Engineer: How does a small helical binder grip a surface where leucine, isoleucine and tyrosine lie among charged side chains? That is the problem on this GGDEF domain-containing protein from Chromobacteriaceae.

The target is: MRSSDSRRQRESQLFHLANHDRLTGLANRNLFYDRLQHAITRLDRSGKRLGLLFLDLDRFKPVNDTYGHVVGDRVLQLIAARIRDVIRNEDTVARIGGDEFVILMEDIESNREADKVAARLKQAIQMPYQVDQHRVLVGVSIGIAYYPEDGLLIDELLAVADRKMYGNKQSPSRHSEIVD

The starting binder is: MEEARRALREEFENGVNLVVYFGRRAGFSDARIKRILERLLRRYERIAERRGFPDLDLESLLLFDEDGRLKQEPLSEEEARRVNRRYADSLRRR

Structure prediction before any mutation:
Amino acid sequence: MRSSDSRRQRESQLFHLANHDRLTGLANRNLFYDRLQHAITRLDRSGKRLGLLFLDLDRFKPVNDTYGHVVGDRVLQLIAARIRDVIRNEDTVARIGGDEFVILMEDIESNREADKVAARLKQAIQMPYQVDQHRVLVGVSIGIAYYPEDGLLIDELLAVADRKMYGNKQSPSRHSEIVD
Amino acid sequence: MEEARRALREEFENGVNLVVYFGRRAGFSDARIKRILERLLRRYERIAERRGFPDLDLESLLLFDEDGRLKQEPLSEEEARRVNRRYADSLRRR
């Protein structure tokens, strides 16, 4: 019984693999670009905005070096889960690098909404992680770009958020620590 | 090669058209849009140089009259959707 159900199942699996990060189940870079492109195009004249958040984990390499990649991978999965708990269902979160995440907030009423979500993300992500017998702390640096103030094109917005994230990474005290 | 030169020029042209479309939708003045386009031009000139095409003519795609007003024919909403998709696709190919 090679049915249309088997074909649909195979096609659905291929779409998921092409558009999602295998470790975390989050959107990948490709799906994120599609979502951001669609959001900019769809944005109407009602005065609604977009917020684009770039997240980089502070000093995540030492977690891998100390506990191994299995523990590090589990921490990334837990981070992804915490991010999803903070953002709205209609928001998009993607993992675009080993320790880099990006969030698209569509149809926000004000730039302050994005600021509040970034603060909540920082607090949630920096809470301790328990993986087996290890208690792990991970810091995060967040940069925010606002459409249209910070750019009109996808690459402009991403570049602004990245630069702001890098500047914040250098300013505040390091928040990641390895805890025995 | 000639395909790579044409692709980069097309990518820049798409970016120009989107800046004009989205900039006017956001209520930006022609002067502000011009400054954004000049920044985009400088960025693409650096990309062209790194890829071995320092002589690629990108500046001719910026259409201003003698008074500094935009001569660019604005995209329709449907054209902007299509062009924005193509622009996003080109960025993913890097």

Analyst: It has to cover the greasy patches while giving nearby charges suitable partners. Every structure and binding change here is a computational prediction, not an observation.

Engineer: Tell me whether Arg39→Asn with Arg43→Tyr, in the binder's second helix, affects binding.

Analyst: It seems to: predicted binding weakens sharply, with no reliable placement on the target. Arg39 only grazes target Glu156, while Arg43 forms a salt bridge with target Asp155. Losing positive charge beside these acids may be the cost.

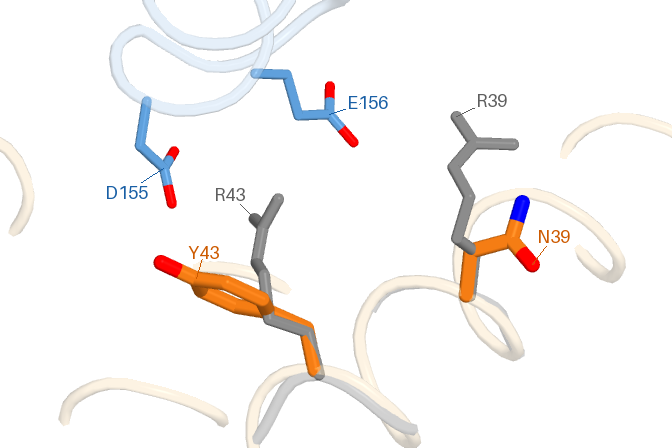
Arg43→Tyr and Arg39→Asn overlaid on the earlier pose near Asp155 and Glu156, with old side chains gray, new ones orange and target residues blue. Throughout, dashed lines are the polar contacts of just the one model drawn; the text goes by what most predictions agree on, which may be fewer bonds.

Engineer: Would you expect Phe22→Tyr with Gly23→Met, in the first helix, to destabilise the complex?

Analyst: Yes, likely severely, and the pose becomes uncertain. Phe22 rests against target Ile40 and Leu152, and Gly23 just brushes that leucine. The added bulk may not fit.

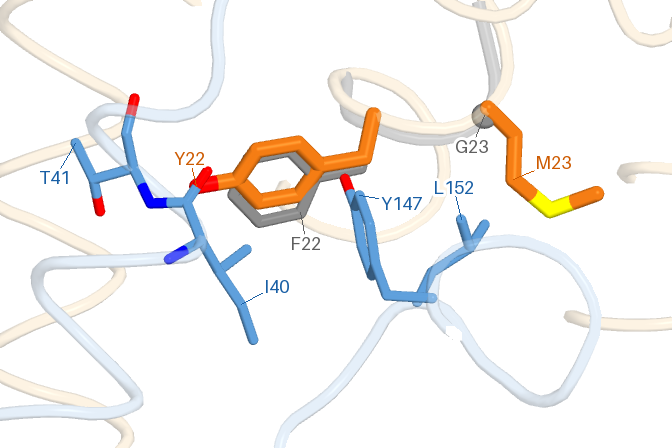
Phe22→Tyr and Gly23→Met overlaid on the earlier pose, near target Ile40 and Leu152.

Engineer: What happens to binding with Phe22→Met, Arg32→Leu in the second helix and Tyr87→Phe in the third?

Analyst: It likely falls steeply, without a dependable pose. Tyr87 lies against target Leu153 and hydrogen-bonds to Asp155, which phenylalanine cannot do. Phe22's ring also goes, as does Arg32's faint contact with target Glu149, so blame is hard to assign.

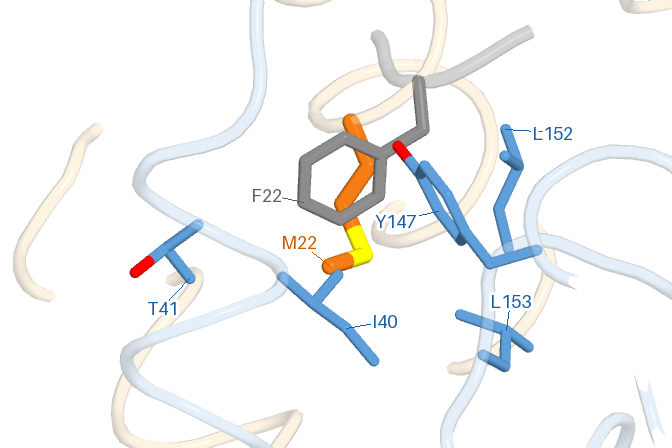
Phe22→Met beside target Ile40, Leu152 and Leu153.

Engineer: Where does Arg81→Gln with Asp89→Asn, both in the third helix, land relative to the starting design?

Analyst: Far below it in the predictions, with no settled pose. Arg81 leans on target Thr41 and Asp89 has no steady partner, which hardly explains such a loss.

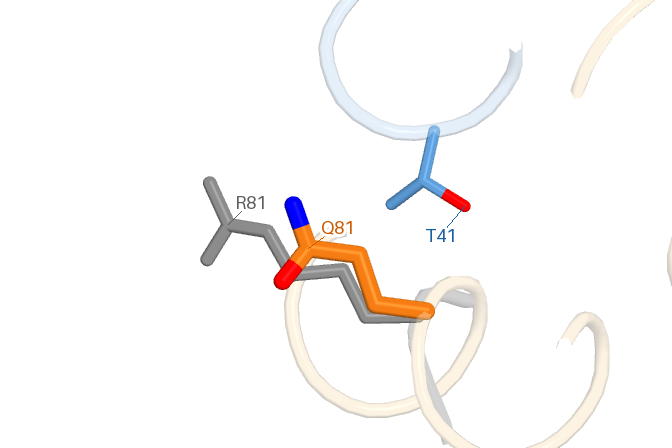
Arg81→Gln overlaid on the earlier pose, beside target Thr41.

Engineer: Tell me whether Phe22→Arg with Arg81→Glu affects binding.

Analyst: It seems to: predicted binding improves, and this mutant becomes the current lead. Arg22 still covers target Ile40 and Leu152, and adds a salt bridge to Asp44 and a hydrogen bond to Leu152's backbone. Binder Tyr21 and Arg25 also engage target Asp44, while Glu81 keeps the Thr41 contact. Arginine's greasy stem and charged tip plausibly suit this spot, though the replacements aren't separated.

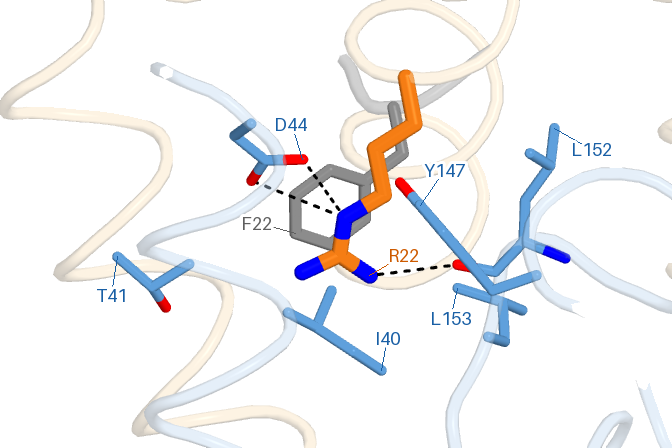
Phe22→Arg among target Ile40, Asp44 and Leu152.

Engineer: Would Arg22→Glu with Arg85→Trp, in the third helix, destabilise the complex?

Analyst: Yes, probably badly, and no convincing pose emerges. Glutamate would put like charge against target Asp44. Tryptophan also adds bulk where Arg85 only skims target Gln37.

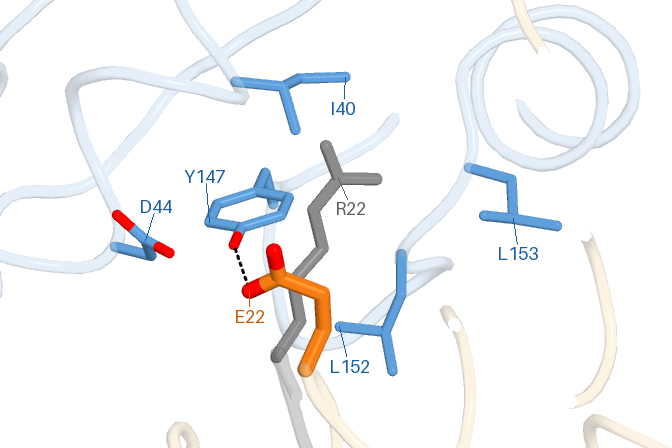
Arg22→Glu near target Ile40, Asp44 and Leu152.

Engineer: What happens with Arg25→Phe in the first helix, plus Glu77→Pro and Leu91→Ile in the third?

Analyst: Binding likely stays put, so the current lead stands. Phe25 lies against target Asp44 and Arg45 instead of hydrogen-bonding to their backbone. The salt bridges from Glu77 to target Arg45 and Arg22 to target Asp44 disappear, while Ile91 touches target Tyr33 as well as Asp155. New packing may offset the polar losses.

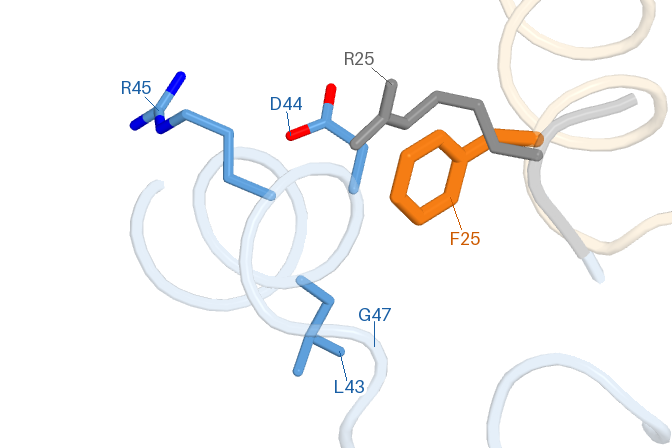
Arg25→Phe beside target Asp44 and Arg45.

Engineer: Where does the Arg25→Lys, Asn84→Ala, Arg85→Ala mutant land?

Analyst: On par with the current lead by prediction, and it isn't kept. Lys25 still bonds to target Asp44's backbone. In the third helix, Ala84 trades a hydrogen bond to target Thr41 for packing and a backbone bond with Gln37, which position 85 still only grazes. Binder Leu91 gains target Ile154, so compensation seems possible.

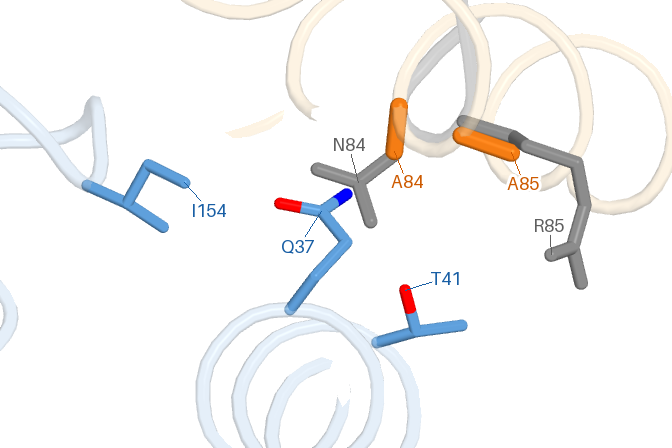
Asn84→Ala and Arg85→Ala near target Gln37 and Thr41.

Engineer: Tell me whether Arg25→Gln with Phe28→Tyr, in the loop after the first helix, affects binding.

Analyst: It doesn't appear to in the model, so the current lead stays. Gln25 loses the bonds to the target backbone and scarcely reaches Asp44. Phe28 lies against target Pro148 and Leu152, whereas Tyr28 keeps the leucine and hydrogen-bonds to the proline's backbone. The effects may cancel.

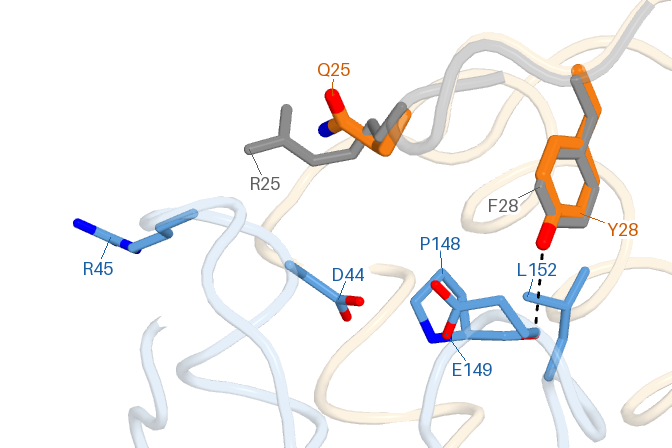
Phe28→Tyr and Arg25→Gln near target Asp44, Pro148 and Leu152.

Engineer: Would you expect Arg22→Glu, Asn84→Asp and Arg92→Lys to destabilise the complex?

Analyst: Yes, likely greatly, leaving no trustworthy pose. In the current lead, Asn84 bonds to target Thr41, and Arg92, late in the third helix, meets target Tyr33 and pairs with Asp34. Lysine keeps that charge, so the new acids are likelier culprits, especially Glu22 near target Asp44.

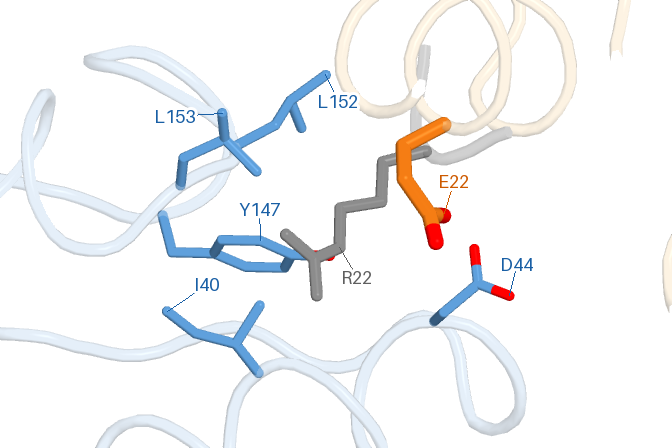
Arg22→Glu beside target Asp44 and Leu152.

Engineer: What happens with Gly23→Gln, plus Leu40→Val and Arg43→Lys in the second helix?

Analyst: Binding likely drops heavily, and the placement is unresolved. Shorter side chains may miss target Leu153, which binder Leu40 covers, and Asp155, which pairs with Arg43. Gln23 might also crowd target Leu152.

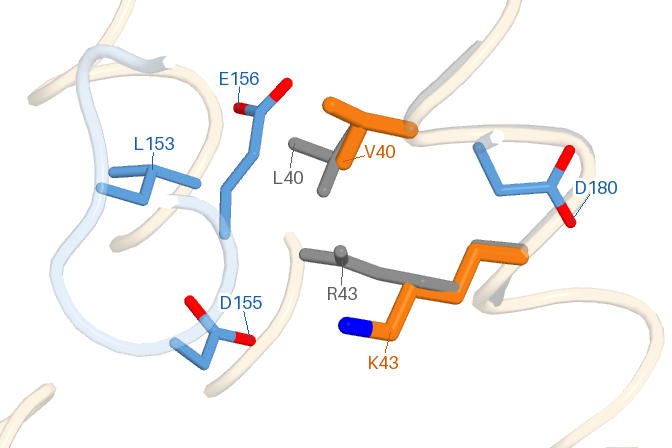
Arg43→Lys and Leu40→Val overlaid on the earlier pose, near target Leu153 and Asp155.

Engineer: Where does Arg22→Leu with Tyr87→Phe land?

Analyst: Far below the current lead, as modelled. Leu22 keeps target Ile40 and Leu152 but loses the Asp44 salt bridge and the backbone bond. Phe87 keeps target Leu153 but loses Asp155. Neighbouring contacts shift too, yet the suggestion is that greasy contact alone falls short.

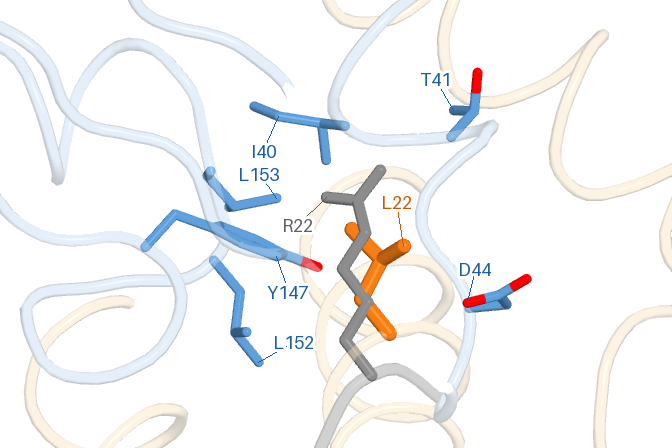
Arg22→Leu among target Ile40, Asp44 and Leu152.

Engineer: Tell me whether Glu10→Arg in the first helix, with Arg22→Tyr and Leu91→Val, affects binding.

Analyst: It seems to: computed binding weakens greatly, with no credible pose. Glu10 has no steady target contact, and Leu91 leans on target Asp155. Tyrosine cannot replace Arg22's salt bridge to target Asp44, which may matter most.

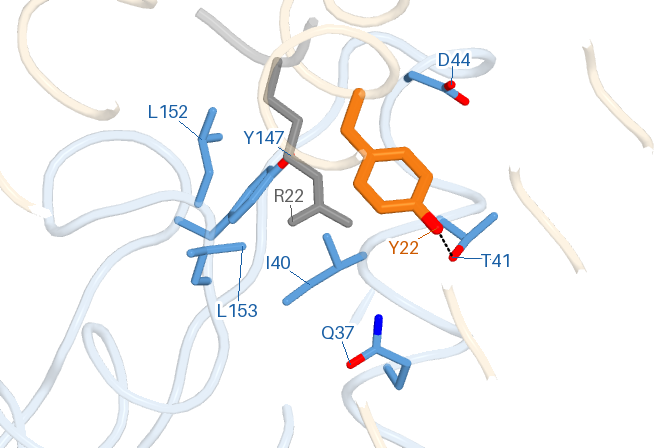
Arg22→Tyr near target Ile40, Asp44 and Leu152.

Engineer: Would Phe28→Tyr, Leu91→Val and the loop replacement Lys71→Thr destabilise the complex?

Analyst: No, it is likely stabilised, and this mutant becomes the current lead. Tyr28 again bonds to target Pro148's backbone, Val91 stays against Asp155, and position 71 still has no steady partner. Binder Tyr87, Ala88 and Arg92 gain contacts with target Ile154, Tyr33 and Asn30 respectively, while Arg22 leaves target Ile40. The third helix may seat better, but no single replacement earns the credit.

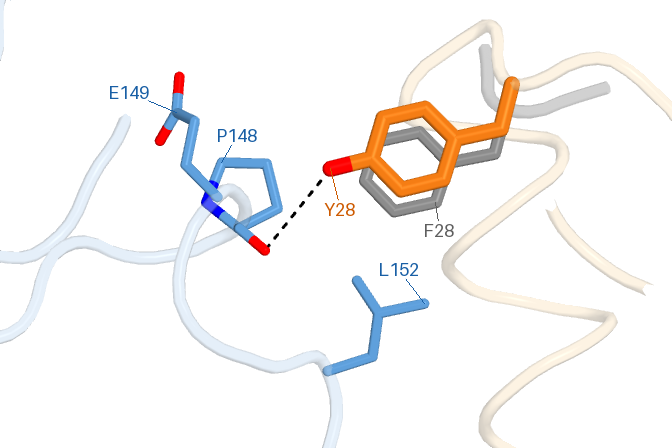
Phe28→Tyr beside target Pro148, Glu149 and Leu152.

Engineer: What happens with Arg22→Tyr and Ala88→Leu?

Analyst: Binding likely goes far down. Tyr22 touches target Ile40, Asp44 and Leu152 but lacks arginine's salt bridge and backbone bond. Leu88 keeps target Tyr33 and Gln37 and reaches Ile154, yet loses its backbone bond to Tyr33. Binder Tyr21, Arg25 and Asn84 also lose contacts, perhaps because the added bulk shifts the helices.

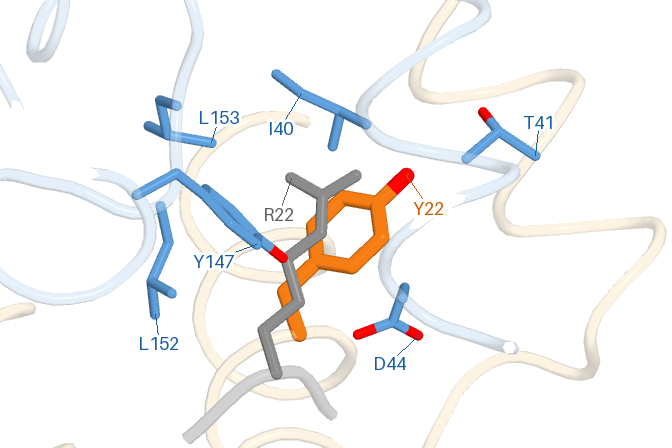
Arg22→Tyr among target Ile40, Asp44 and Leu152.

Engineer: Where does Arg22→Lys with Arg92→Gln land?

Analyst: Far below the current lead in the predictions. Lys22 keeps the salt bridge to target Asp44 but loses Tyr147 and the bond to Leu152's backbone. Gln92 keeps target Asn30 and Tyr33 but, being neutral, forms no salt bridge with Asp34. Either loss could contribute.

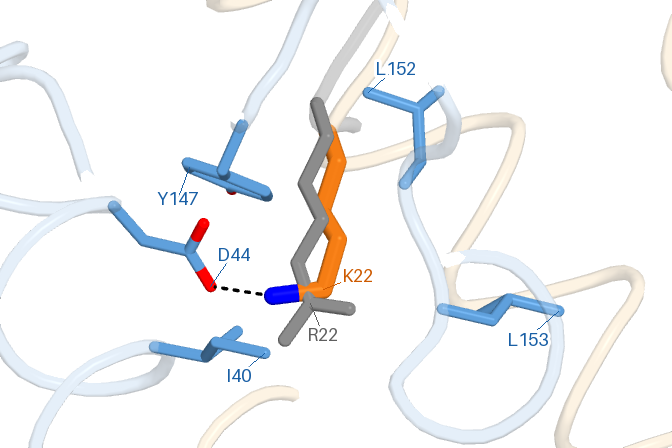
Arg22→Lys near target Asp44, Tyr147 and Leu152.

Engineer: Tell me whether Arg22→Ser, Tyr87→Arg and Ala88→Thr affect binding.

Analyst: They seem to: predicted binding weakens drastically, and the pose is in doubt. Serine is probably too short for target Asp44, Arg87 removes the ring covering target Leu153 and Ile154, and Thr88 may crowd target Tyr33.

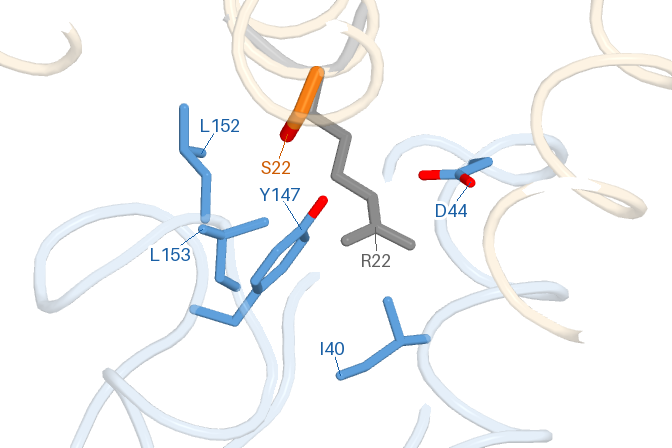
Arg22→Ser overlaid on the earlier pose, near target Asp44 and Leu152.

Engineer: Would you expect Arg22→Lys with Arg92→Lys to destabilise the complex?

Analyst: Yes, it is likely destabilised. The lysines keep the salt bridges to target Asp44 and Asp34 but lose the hydrogen bonds to Leu152 and Asn30, suggesting that arginine offers more than charge. The predicted loss is milder than in the Lys22, Gln92 mutant, which differs only at 92, so positive charge there appears to help.

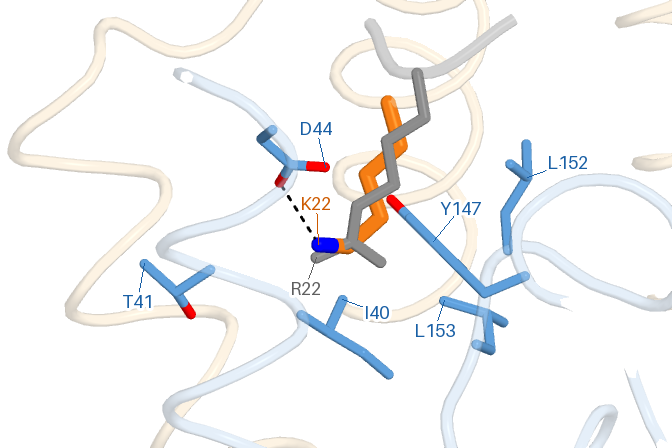
Arg22→Lys among target Ile40, Asp44 and Leu152.

Engineer: Which design comes out best overall?

Analyst: The one carrying Phe22→Arg, Phe28→Tyr, Lys71→Thr, Arg81→Glu and Leu91→Val. It is predicted to bind far better than the start, with a confidently modelled interface.

Its sequence is: MEEARRALREEFENGVNLVVYRGRRAGYSDARIKRILERLLRRYERIAERRGFPDLDLESLLLFDEDGRLTQEPLSEEEAERVNRRYADSVRRR

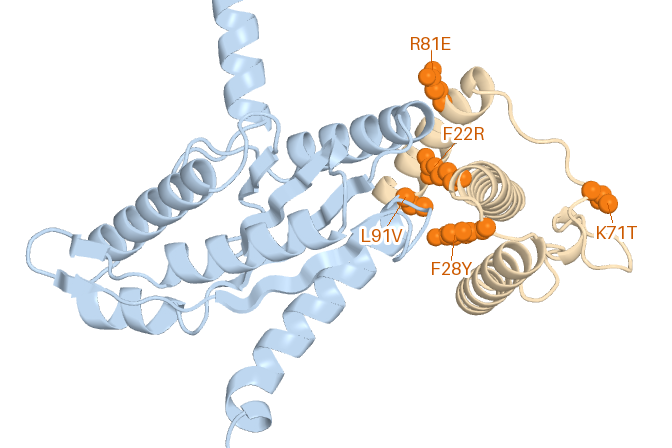
The final complex, with the target pale blue, the binder pale orange and side chains that differ from the start as orange spheres.

Engineer: So what does this target want from a binder?

Analyst: The predictions favor a hydrophobic centre with polar partners around it. Binder Leu18, Val19, Leu40 and Tyr87 cover target Leu153, while Ala26 and Tyr28 meet the stretch from Pro148 to Leu152. Arginines at binder positions 22, 43 and 92 pair with target Asp44, Asp155 and Asp34. Tyrosines at binder 28 and 87 combine packing with hydrogen bonding.

Binder positions 25 and 91 look more forgiving, and 23 and 88 seem best kept small. The predictions argue against acidic or neutral replacements for Arg22, lysine in place of those arginines, and removing Tyr87's hydroxyl. Because every mutant combines replacements, most of these preferences remain inferences.